# Nanobody variants against a CSD domain-containing protein

The target, a CSD domain-containing protein: MSEGTVKWFNKKKNFGFIESEGQEDIFFHGSKIVDHGFFGLQANDRVTFEVRDTPQGRQAVNVKVTGN

The starting nanobody, numbered sequentially along its chain: QVQLQESGGGLVQAGGSLRLSCTTSGFTRNIFWISWFRQAPGEEREFVGAILVSAGYIDYADSVKGRFTISRDNAKNTFYLQMNSLKTEDTAVYYCAKTDSAGNFEDPRAVNYWGQGTQVTVSS

In silico complex, binder last:
Amino acid sequence: MSEGTVKWFNKKKNFGFIESEGQEDIFFHGSKIVDHGFFGLQANDRVTFEVRDTPQGRQAVNVKVTGN
Amino acid sequence: QVQLQESGGGLVQAGGSLRLSCTTSGFTRNIFWISWFRQAPGEEREFVGAILVSAGYIDYADSVKGRFTISRDNAKNTFYLQMNSLKTEDTAVYYCAKTDSAGNFEDPRAVNYWGQGTQVTVSS
């Protein structure tokens, strides 16, 4: 379980990036969002997620907006 | 020092195929896009497709989707653009590009590094 903040999310292309302290930004596809805010996922939303390592790279999965 | 070198351009008949290569070196971080852009005479550079190297995510311009494929050599710093079912409107100088931002990779103004370009000419 990792925590971060949505850096941005592109609704048209259905992907975005999560930033965390001391780490490089991590990519996620919109299909991996399991819980989003009222208006959908937005920049600066706080999220929890899991890191999946693939042969092509690292991705965030099970992305969930938190209430703090 | 980031370096990008395209190769594989040439003359090909419409309906044919051509594979471009982009050899890269000098990467300074793991999150970046390797993109292909093209420019026909008198036009602005047009986004063709991109791969997010850290995640393997690939996006294509609508005009080439289904005809062009981006891939990577697992053992080398080489990225490929396989161009199939070529049309005369695909004629252009093709550029390999690197964008360090996670943001607007389709915008040529956001590109951090450009290659020299390779000419692709599709004859009817």

Every structure and every effect on binding described here was predicted by computer, and none was measured.

## Isoleucine 31 to histidine, tyrosine 57 to valine, phenylalanine 105 to leucine

Predicted affinity fell with these mutations, one in each of the nanobody's CDR loops, so the starting design remained the baseline. Two aromatic side chains became smaller aliphatic ones, but neither design could be placed reliably on the target, leaving no contacts to explain the result.

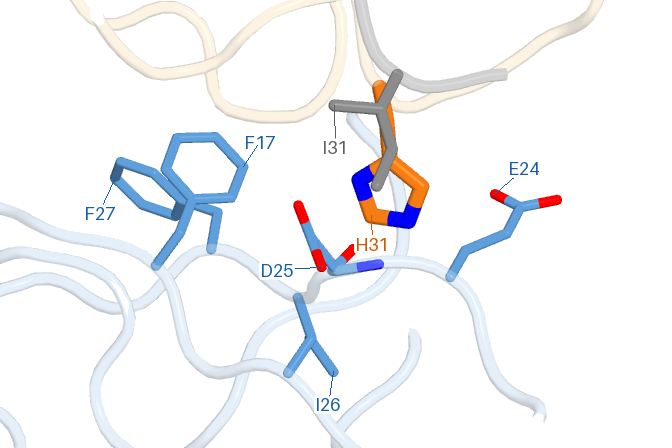
Isoleucine 31 to histidine near target Glu24 and Asp25, with the old side chain gray, the new one orange and target residues blue. Dashes in these pictures mark polar contacts in a single prediction; only those that persist from model to model count as bonds in the text.

## Leucine 52 to glycine, tyrosine 57 to leucine

This CDR2 pair was predicted to weaken binding and was dropped. Both mutations removed side-chain bulk, although with the binding mode still uncertain, the loss could not be traced to a contact.

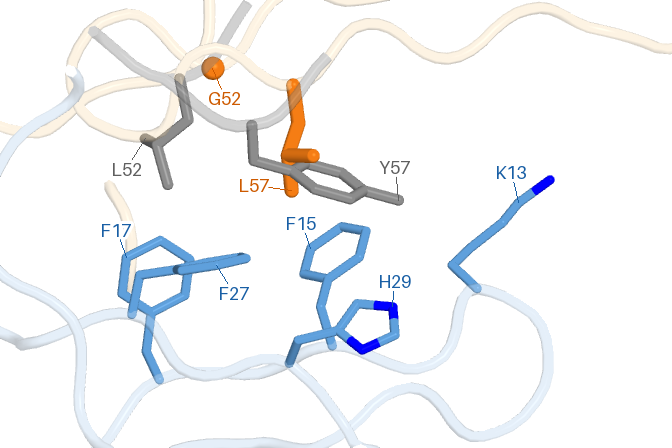
Tyrosine 57 to leucine and leucine 52 to glycine, near target Phe15, Phe17 and Phe27.

## Isoleucine 31 to asparagine, phenylalanine 105 to tyrosine

Predicted affinity rose, and this variant became the baseline. The nanobody now took up a defined position, with Asn31 in CDR1 hydrogen bonding to the backbone of target Asp25 and Tyr105 in CDR3 resting against target Phe15. An amide can make a bond that isoleucine's side chain cannot, but the step did not separate the two contributions.

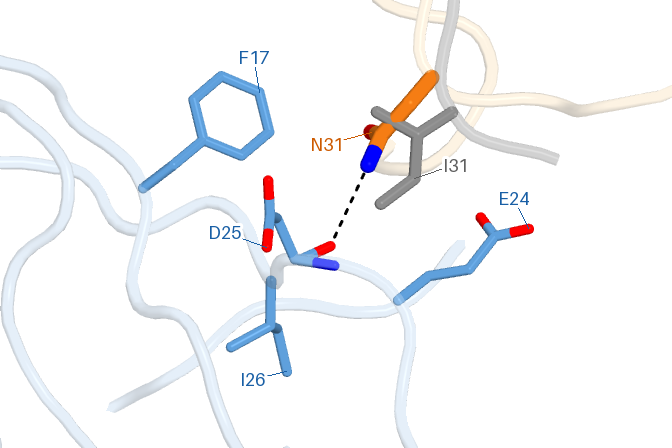
Isoleucine 31 to asparagine, beside target Glu24 and Asp25.

## Tyrosine 57 to leucine, aspartate 59 to glutamate, serine 101 to arginine

Predicted binding was much weaker, and the baseline stood. In CDR2, Tyr57 had nestled among target Phe15, Phe27 and His29, and Asp59 had formed a salt bridge with target Lys13. Ser101 in CDR3 had touched target Phe17. The variant had no dependable placement, perhaps because it lost the ring or because the longer charged side chains fitted poorly.

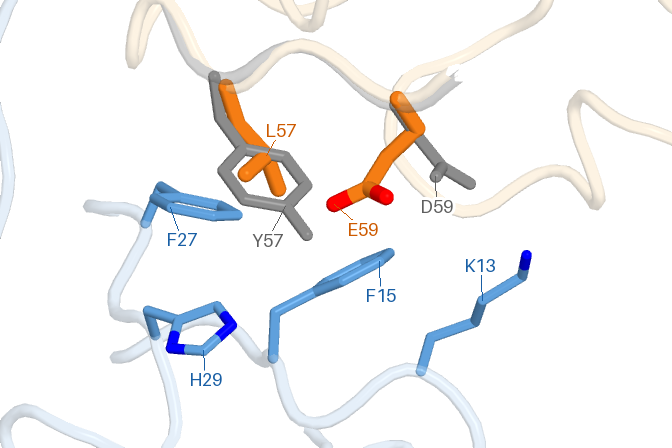
Tyrosine 57 to leucine and aspartate 59 to glutamate, overlaid on the baseline's pose near target Lys13, Phe15 and Phe27.

## Serine 54 to glycine, alanine 55 to glycine, tyrosine 105 to phenylalanine

These mutations were expected to hurt badly and were not kept. The CDR2 backbone at Ser54 and Ala55 had hydrogen bonded to target Arg58 and Gln59, with Ala55 also lying against target Phe27. Consecutive glycines may have loosened that segment, while CDR3 lost a hydroxyl near target Phe15. No clear binding mode remained.

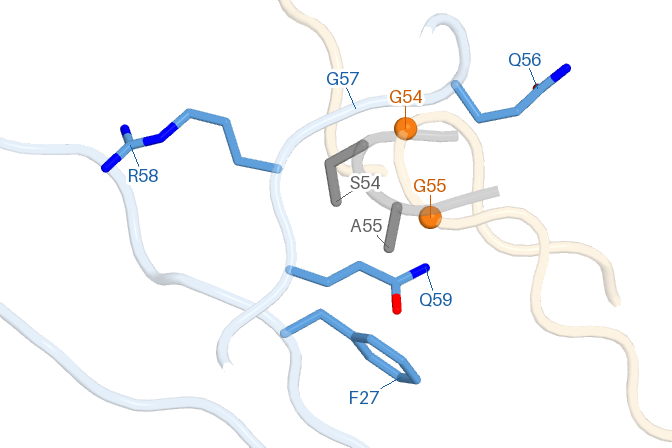
Alanine 55 to glycine and serine 54 to glycine, near target Phe27, Arg58 and Gln59.

## Tryptophan 33 to tyrosine, valine 53 to leucine

Predicted affinity decreased sharply, leaving the baseline unchanged. Trp33 in CDR1 had leaned on target Phe15, whereas Val53 in CDR2 had only grazed target Gln56. A smaller ring might cover Phe15 less well, but the variant's position was too uncertain to tell.

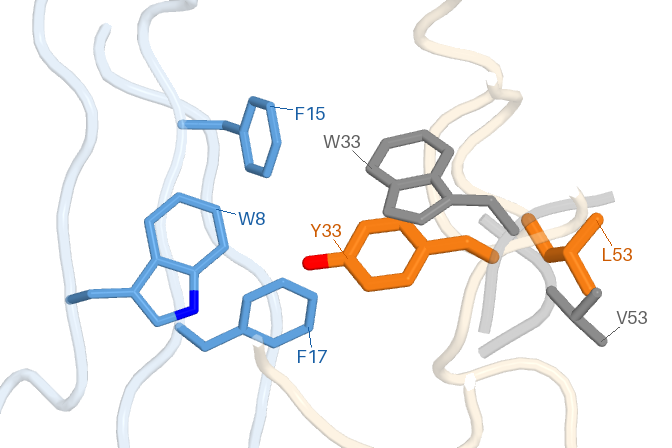
Tryptophan 33 to tyrosine and valine 53 to leucine, with target Trp8, Phe15 and Phe17.

## Leucine 52 to phenylalanine, serine 101 to phenylalanine, tyrosine 105 to arginine

A large fall in predicted affinity ruled this set out. Nanobody Leu52 had contacted target Phe17 and Phe27, while in CDR3 Ser101 had met target Phe17 and Tyr105 target Phe15. Two new rings converging on Phe17 may have crowded it, although no trustworthy complex emerged to confirm that.

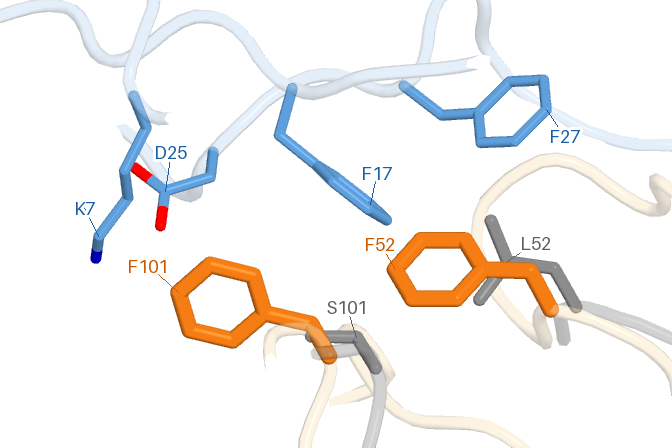
Serine 101 to phenylalanine and leucine 52 to phenylalanine, around target Phe17 and Phe27.

## Alanine 55 to asparagine, alanine 102 to leucine

Predicted binding was weaker, so neither mutation was retained. Ala55 in CDR2 had fitted against target Phe27 and Gln59, and Ala102 in CDR3 against target Trp8. Either larger side chain could have disturbed a close fit, and the variant's orientation was unresolved.

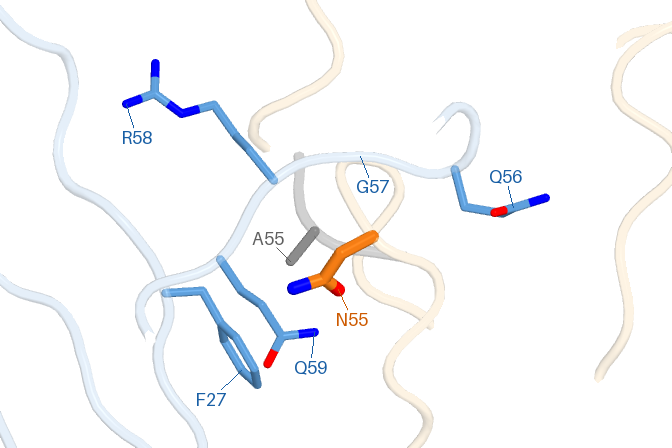
Alanine 55 to asparagine, beside target Phe27 and Gln59.

## Valine 53 to lysine, tyrosine 57 to proline

This CDR2 step was predicted to weaken binding greatly and was discarded. Lysine added a charge where valine had scarcely reached target Gln56. Proline removed the ring that met target Phe15, Phe27 and His29 and also restricts the backbone, which could explain why the nanobody no longer settled in place.

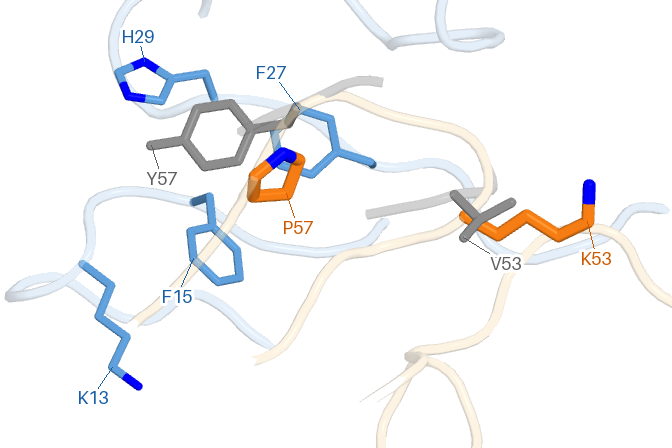
Tyrosine 57 to proline and valine 53 to lysine, with target Phe15, Phe27 and His29.

## Serine 54 to glycine, glycine 56 to arginine, serine 101 to asparagine

Predicted affinity fell steeply, and the baseline held. Ser54 and Gly56 in CDR2 had made main-chain hydrogen bonds with target Arg58 and Gln56, and Ser101 in CDR3 had sat against target Phe17. Moving a glycine may have reshaped the CDR2 turn, but the new contacts could not be assigned.

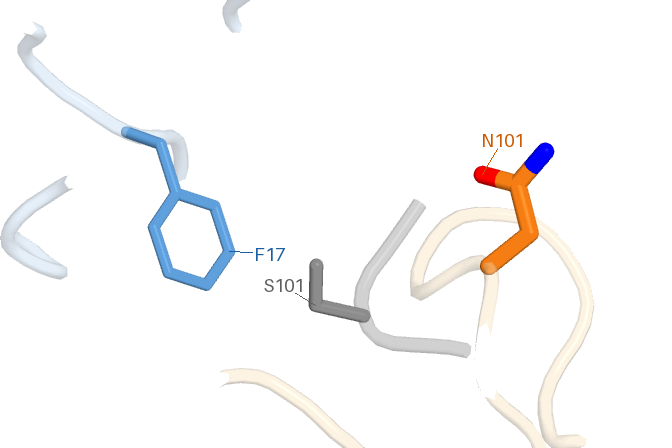
Serine 101 to asparagine, overlaid on the baseline's pose beside target Phe17.

## Leucine 52 to histidine, serine 54 to aspartate, tyrosine 105 to glutamine

Predicted binding was stronger, and all three mutations entered the baseline. In CDR2, Asp54 kept the main-chain bond to target Arg58 and added packing and a salt bridge with it, a plausible source of the gain. Nanobody Asp59 also gained packing against target Lys13.

Other contacts receded. Nanobody His52 kept target Phe17 but gave up Phe27, nanobody Gln105 only brushed target Phe15, and nanobody Gly56 lost its bond to target Gln56. Those contacts appeared dispensable in this combination.

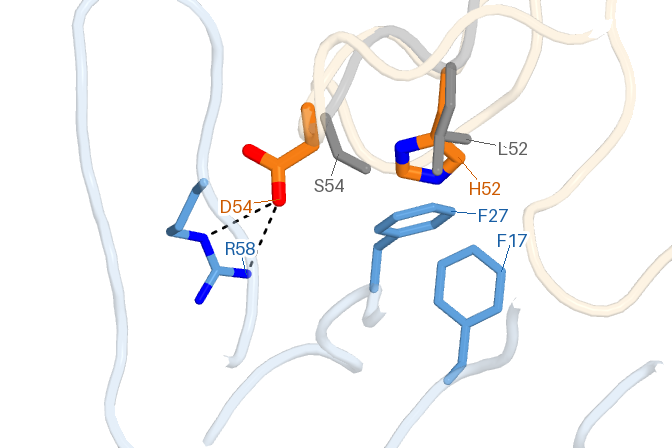
Serine 54 to aspartate and leucine 52 to histidine, with target Phe17, Phe27 and Arg58.

## Alanine 102 to leucine, glycine 103 to arginine

This CDR3 pair increased predicted affinity and was carried forward. Ala102 had only skimmed target Lys7 and Trp8, and the neighbouring glycine had hardly reached that tryptophan. Now nanobody Leu102 packed against target Phe17 and nanobody Arg103 against target Trp8. Leucine suits a nonpolar ring, and arginine can lie favourably along an indole. The same leucine had appeared in a losing step with nanobody Asn55, suggesting that the asparagine or the different surroundings had been responsible.

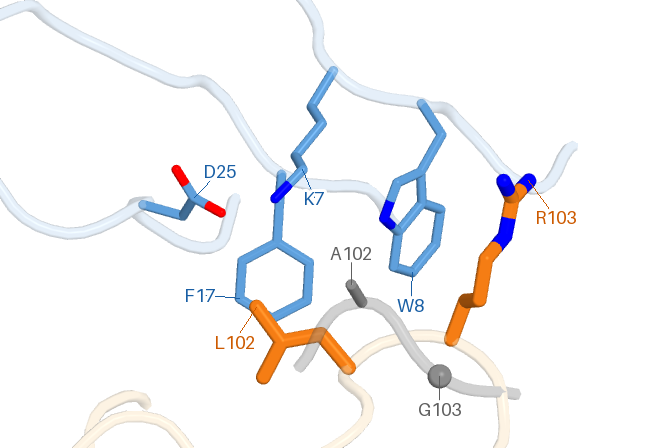
Alanine 102 to leucine and glycine 103 to arginine, near target Trp8 and Phe17.

## Tryptophan 33 to isoleucine, tyrosine 57 to phenylalanine

These mutations were expected to hurt considerably and were set aside. Phe57 in CDR2 preserved the packing with target Phe15, Phe27 and His29, but Ile33 in CDR1 made no lasting contact. Losing tryptophan's cover of target Phe15 seemed the likelier cause, even though nanobody His52 now reached that ring. A role for the tyrosine hydroxyl could not be excluded.

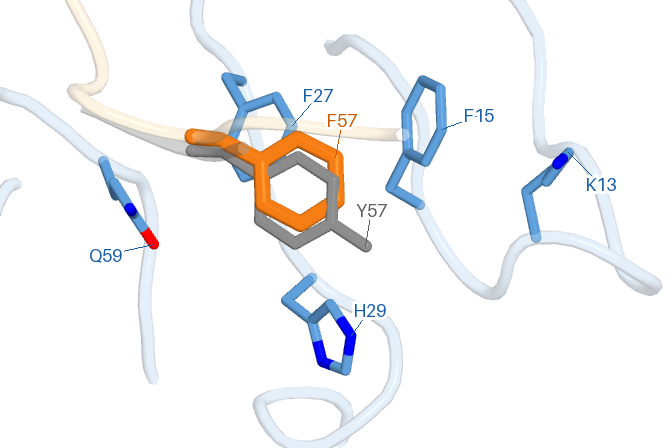
Tyrosine 57 to phenylalanine, among target Phe15, Phe27 and His29.

## Histidine 52 to tyrosine, aspartate 54 to glutamate

Predicted binding was far weaker, so the baseline stayed. The local CDR2 contacts did not explain it: Tyr52 reached target Phe27 as well as Phe17, and Glu54 kept aspartate's interactions with target Arg58. Elsewhere, nanobody Asn31 lost its bond to target Asp25, nanobody Arg103 left target Trp8, and nanobody Leu102 picked up target Lys7. The larger side chains may have shifted the whole fit.

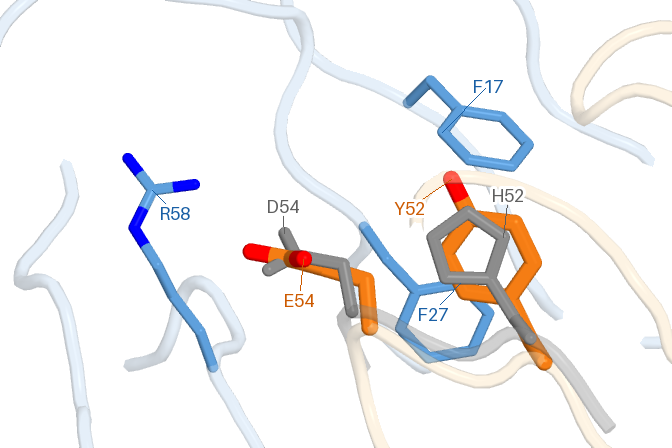
Aspartate 54 to glutamate and histidine 52 to tyrosine, with target Phe17, Phe27 and Arg58.

## Tryptophan 33 to proline, tyrosine 57 to phenylalanine, arginine 103 to threonine

Predicted affinity decreased markedly with this change to all three loops, and it was not adopted. The nanobody lost the tryptophan that met target Phe15 and the arginine that met target Trp8, along with its Tyr57 hydroxyl. Proline may also have distorted CDR1, though the variant could not be positioned with confidence.

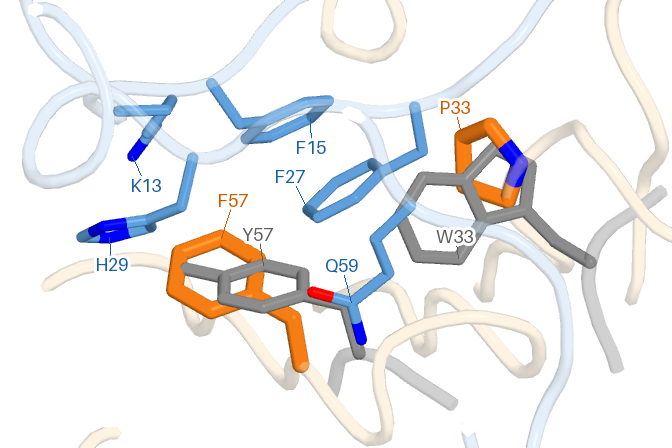
Tyrosine 57 to phenylalanine and tryptophan 33 to proline, near target Phe15, Phe27 and His29.

## Arginine 29 to serine, histidine 52 to leucine

Together these were predicted to weaken binding substantially, and the baseline was retained. Neither residue at CDR1 position 29 held a steady contact. Leu52 in CDR2 regained target Phe27, and nanobody Ser101 and Leu102 picked up target Phe17 and Lys7, respectively. However, the nanobody lost Asn31's bond to target Glu24, Asp59's packing with target Lys13 and Arg103's with target Trp8. Those losses may have outweighed the gains.

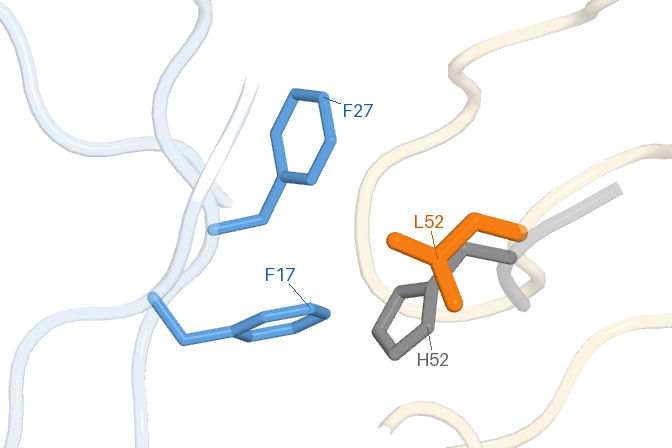
Histidine 52 to leucine, beside target Phe17 and Phe27.

## Leucine 102 to phenylalanine, glutamate 106 to tryptophan

Predicted affinity fell with these CDR3 aromatics, and neither was kept. Phe102 exchanged leucine's packing against target Phe17 for a backbone hydrogen bond to target Trp8, while nanobody Trp106 still touched target Lys13 but could not form the salt bridge. Nanobody Ser101 gained target Phe17, apparently too little compensation when nanobody Arg103 also came off target Trp8.

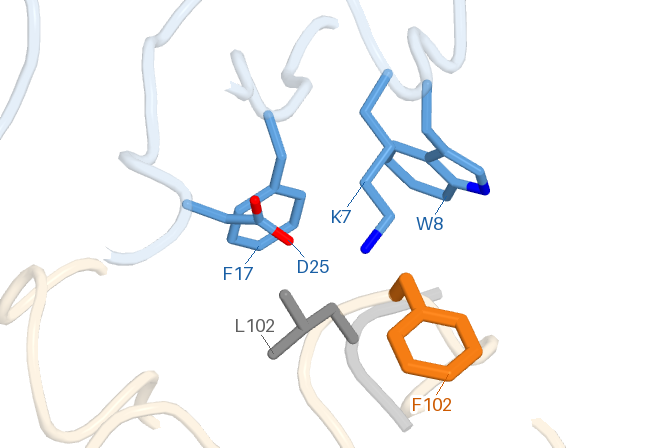
Leucine 102 to phenylalanine, near target Trp8 and Phe17.

## Arginine 103 to leucine, glutamate 106 to arginine

This CDR3 step was expected to hurt severely and left the baseline as it was. It removed the arginine lying against target Trp8 and put a positive charge where glutamate had paired with target Lys13. Repulsion was a reasonable suspect, but no reliable arrangement was available to check.

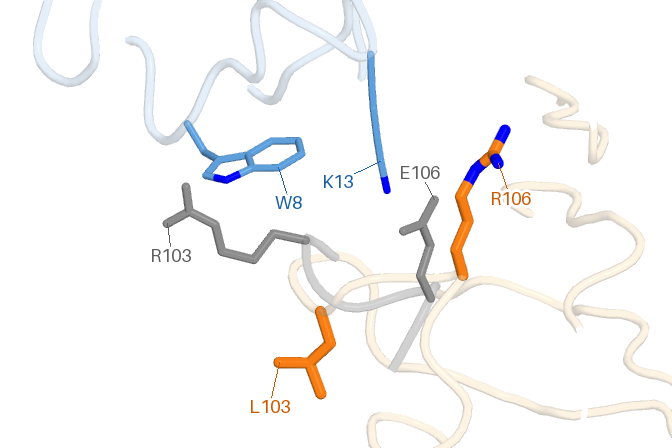
Glutamate 106 to arginine and arginine 103 to leucine, with target Trp8 and Lys13.

## The best design and what the target wants

The highest-ranked nanobody: QVQLQESGGGLVQAGGSLRLSCTTSGFTRNNFWISWFRQAPGEEREFVGAIHVDAGYIDYADSVKGRFTISRDNAKNTFYLQMNSLKTEDTAVYYCAKTDSLRNQEDPRAVNYWGQGTQVTVSS

It carried Asn31, His52, Asp54, Leu102, Arg103 and Gln105. Its predicted binding was far stronger than that of the start, and its interface was modelled with confidence.

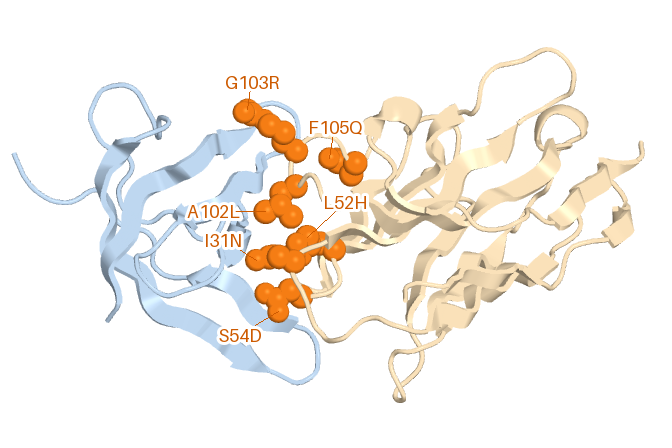
The whole final complex, with the target pale blue, the nanobody pale orange and side chains that differ from the start as orange spheres.

Because mutations always came in groups, preferences at single positions remained inferences. The predictions favoured covering the target's exposed rings with aromatic or nonpolar side chains: nanobody Trp33 on target Phe15, nanobody Tyr57 across target Phe15, Phe27 and His29, nanobody His52 and Leu102 on target Phe17, and the nanobody's small Ala55 beside target Phe27. For target Trp8, they favoured an arginine at nanobody position 103.

Around that patch, they favoured acidic nanobody residues facing positive charges, with Asp54 at target Arg58 and both Asp59 and Glu106 at target Lys13. Hydrogen bonds completed the fit, running from nanobody Asn31 to target Glu24 and Asp25, from the CDR2 backbone to target Arg58 and Gln59, and from framework Lys76 to the backbone of target Pro55.

The predictions went against nanobody variants that shrank Trp33 or Tyr57, put new glycines or proline into CDR2, replaced Arg103 or removed the negative charge at 106. Extra local packing was not expected to help when it came with the loss of contacts elsewhere in the interface.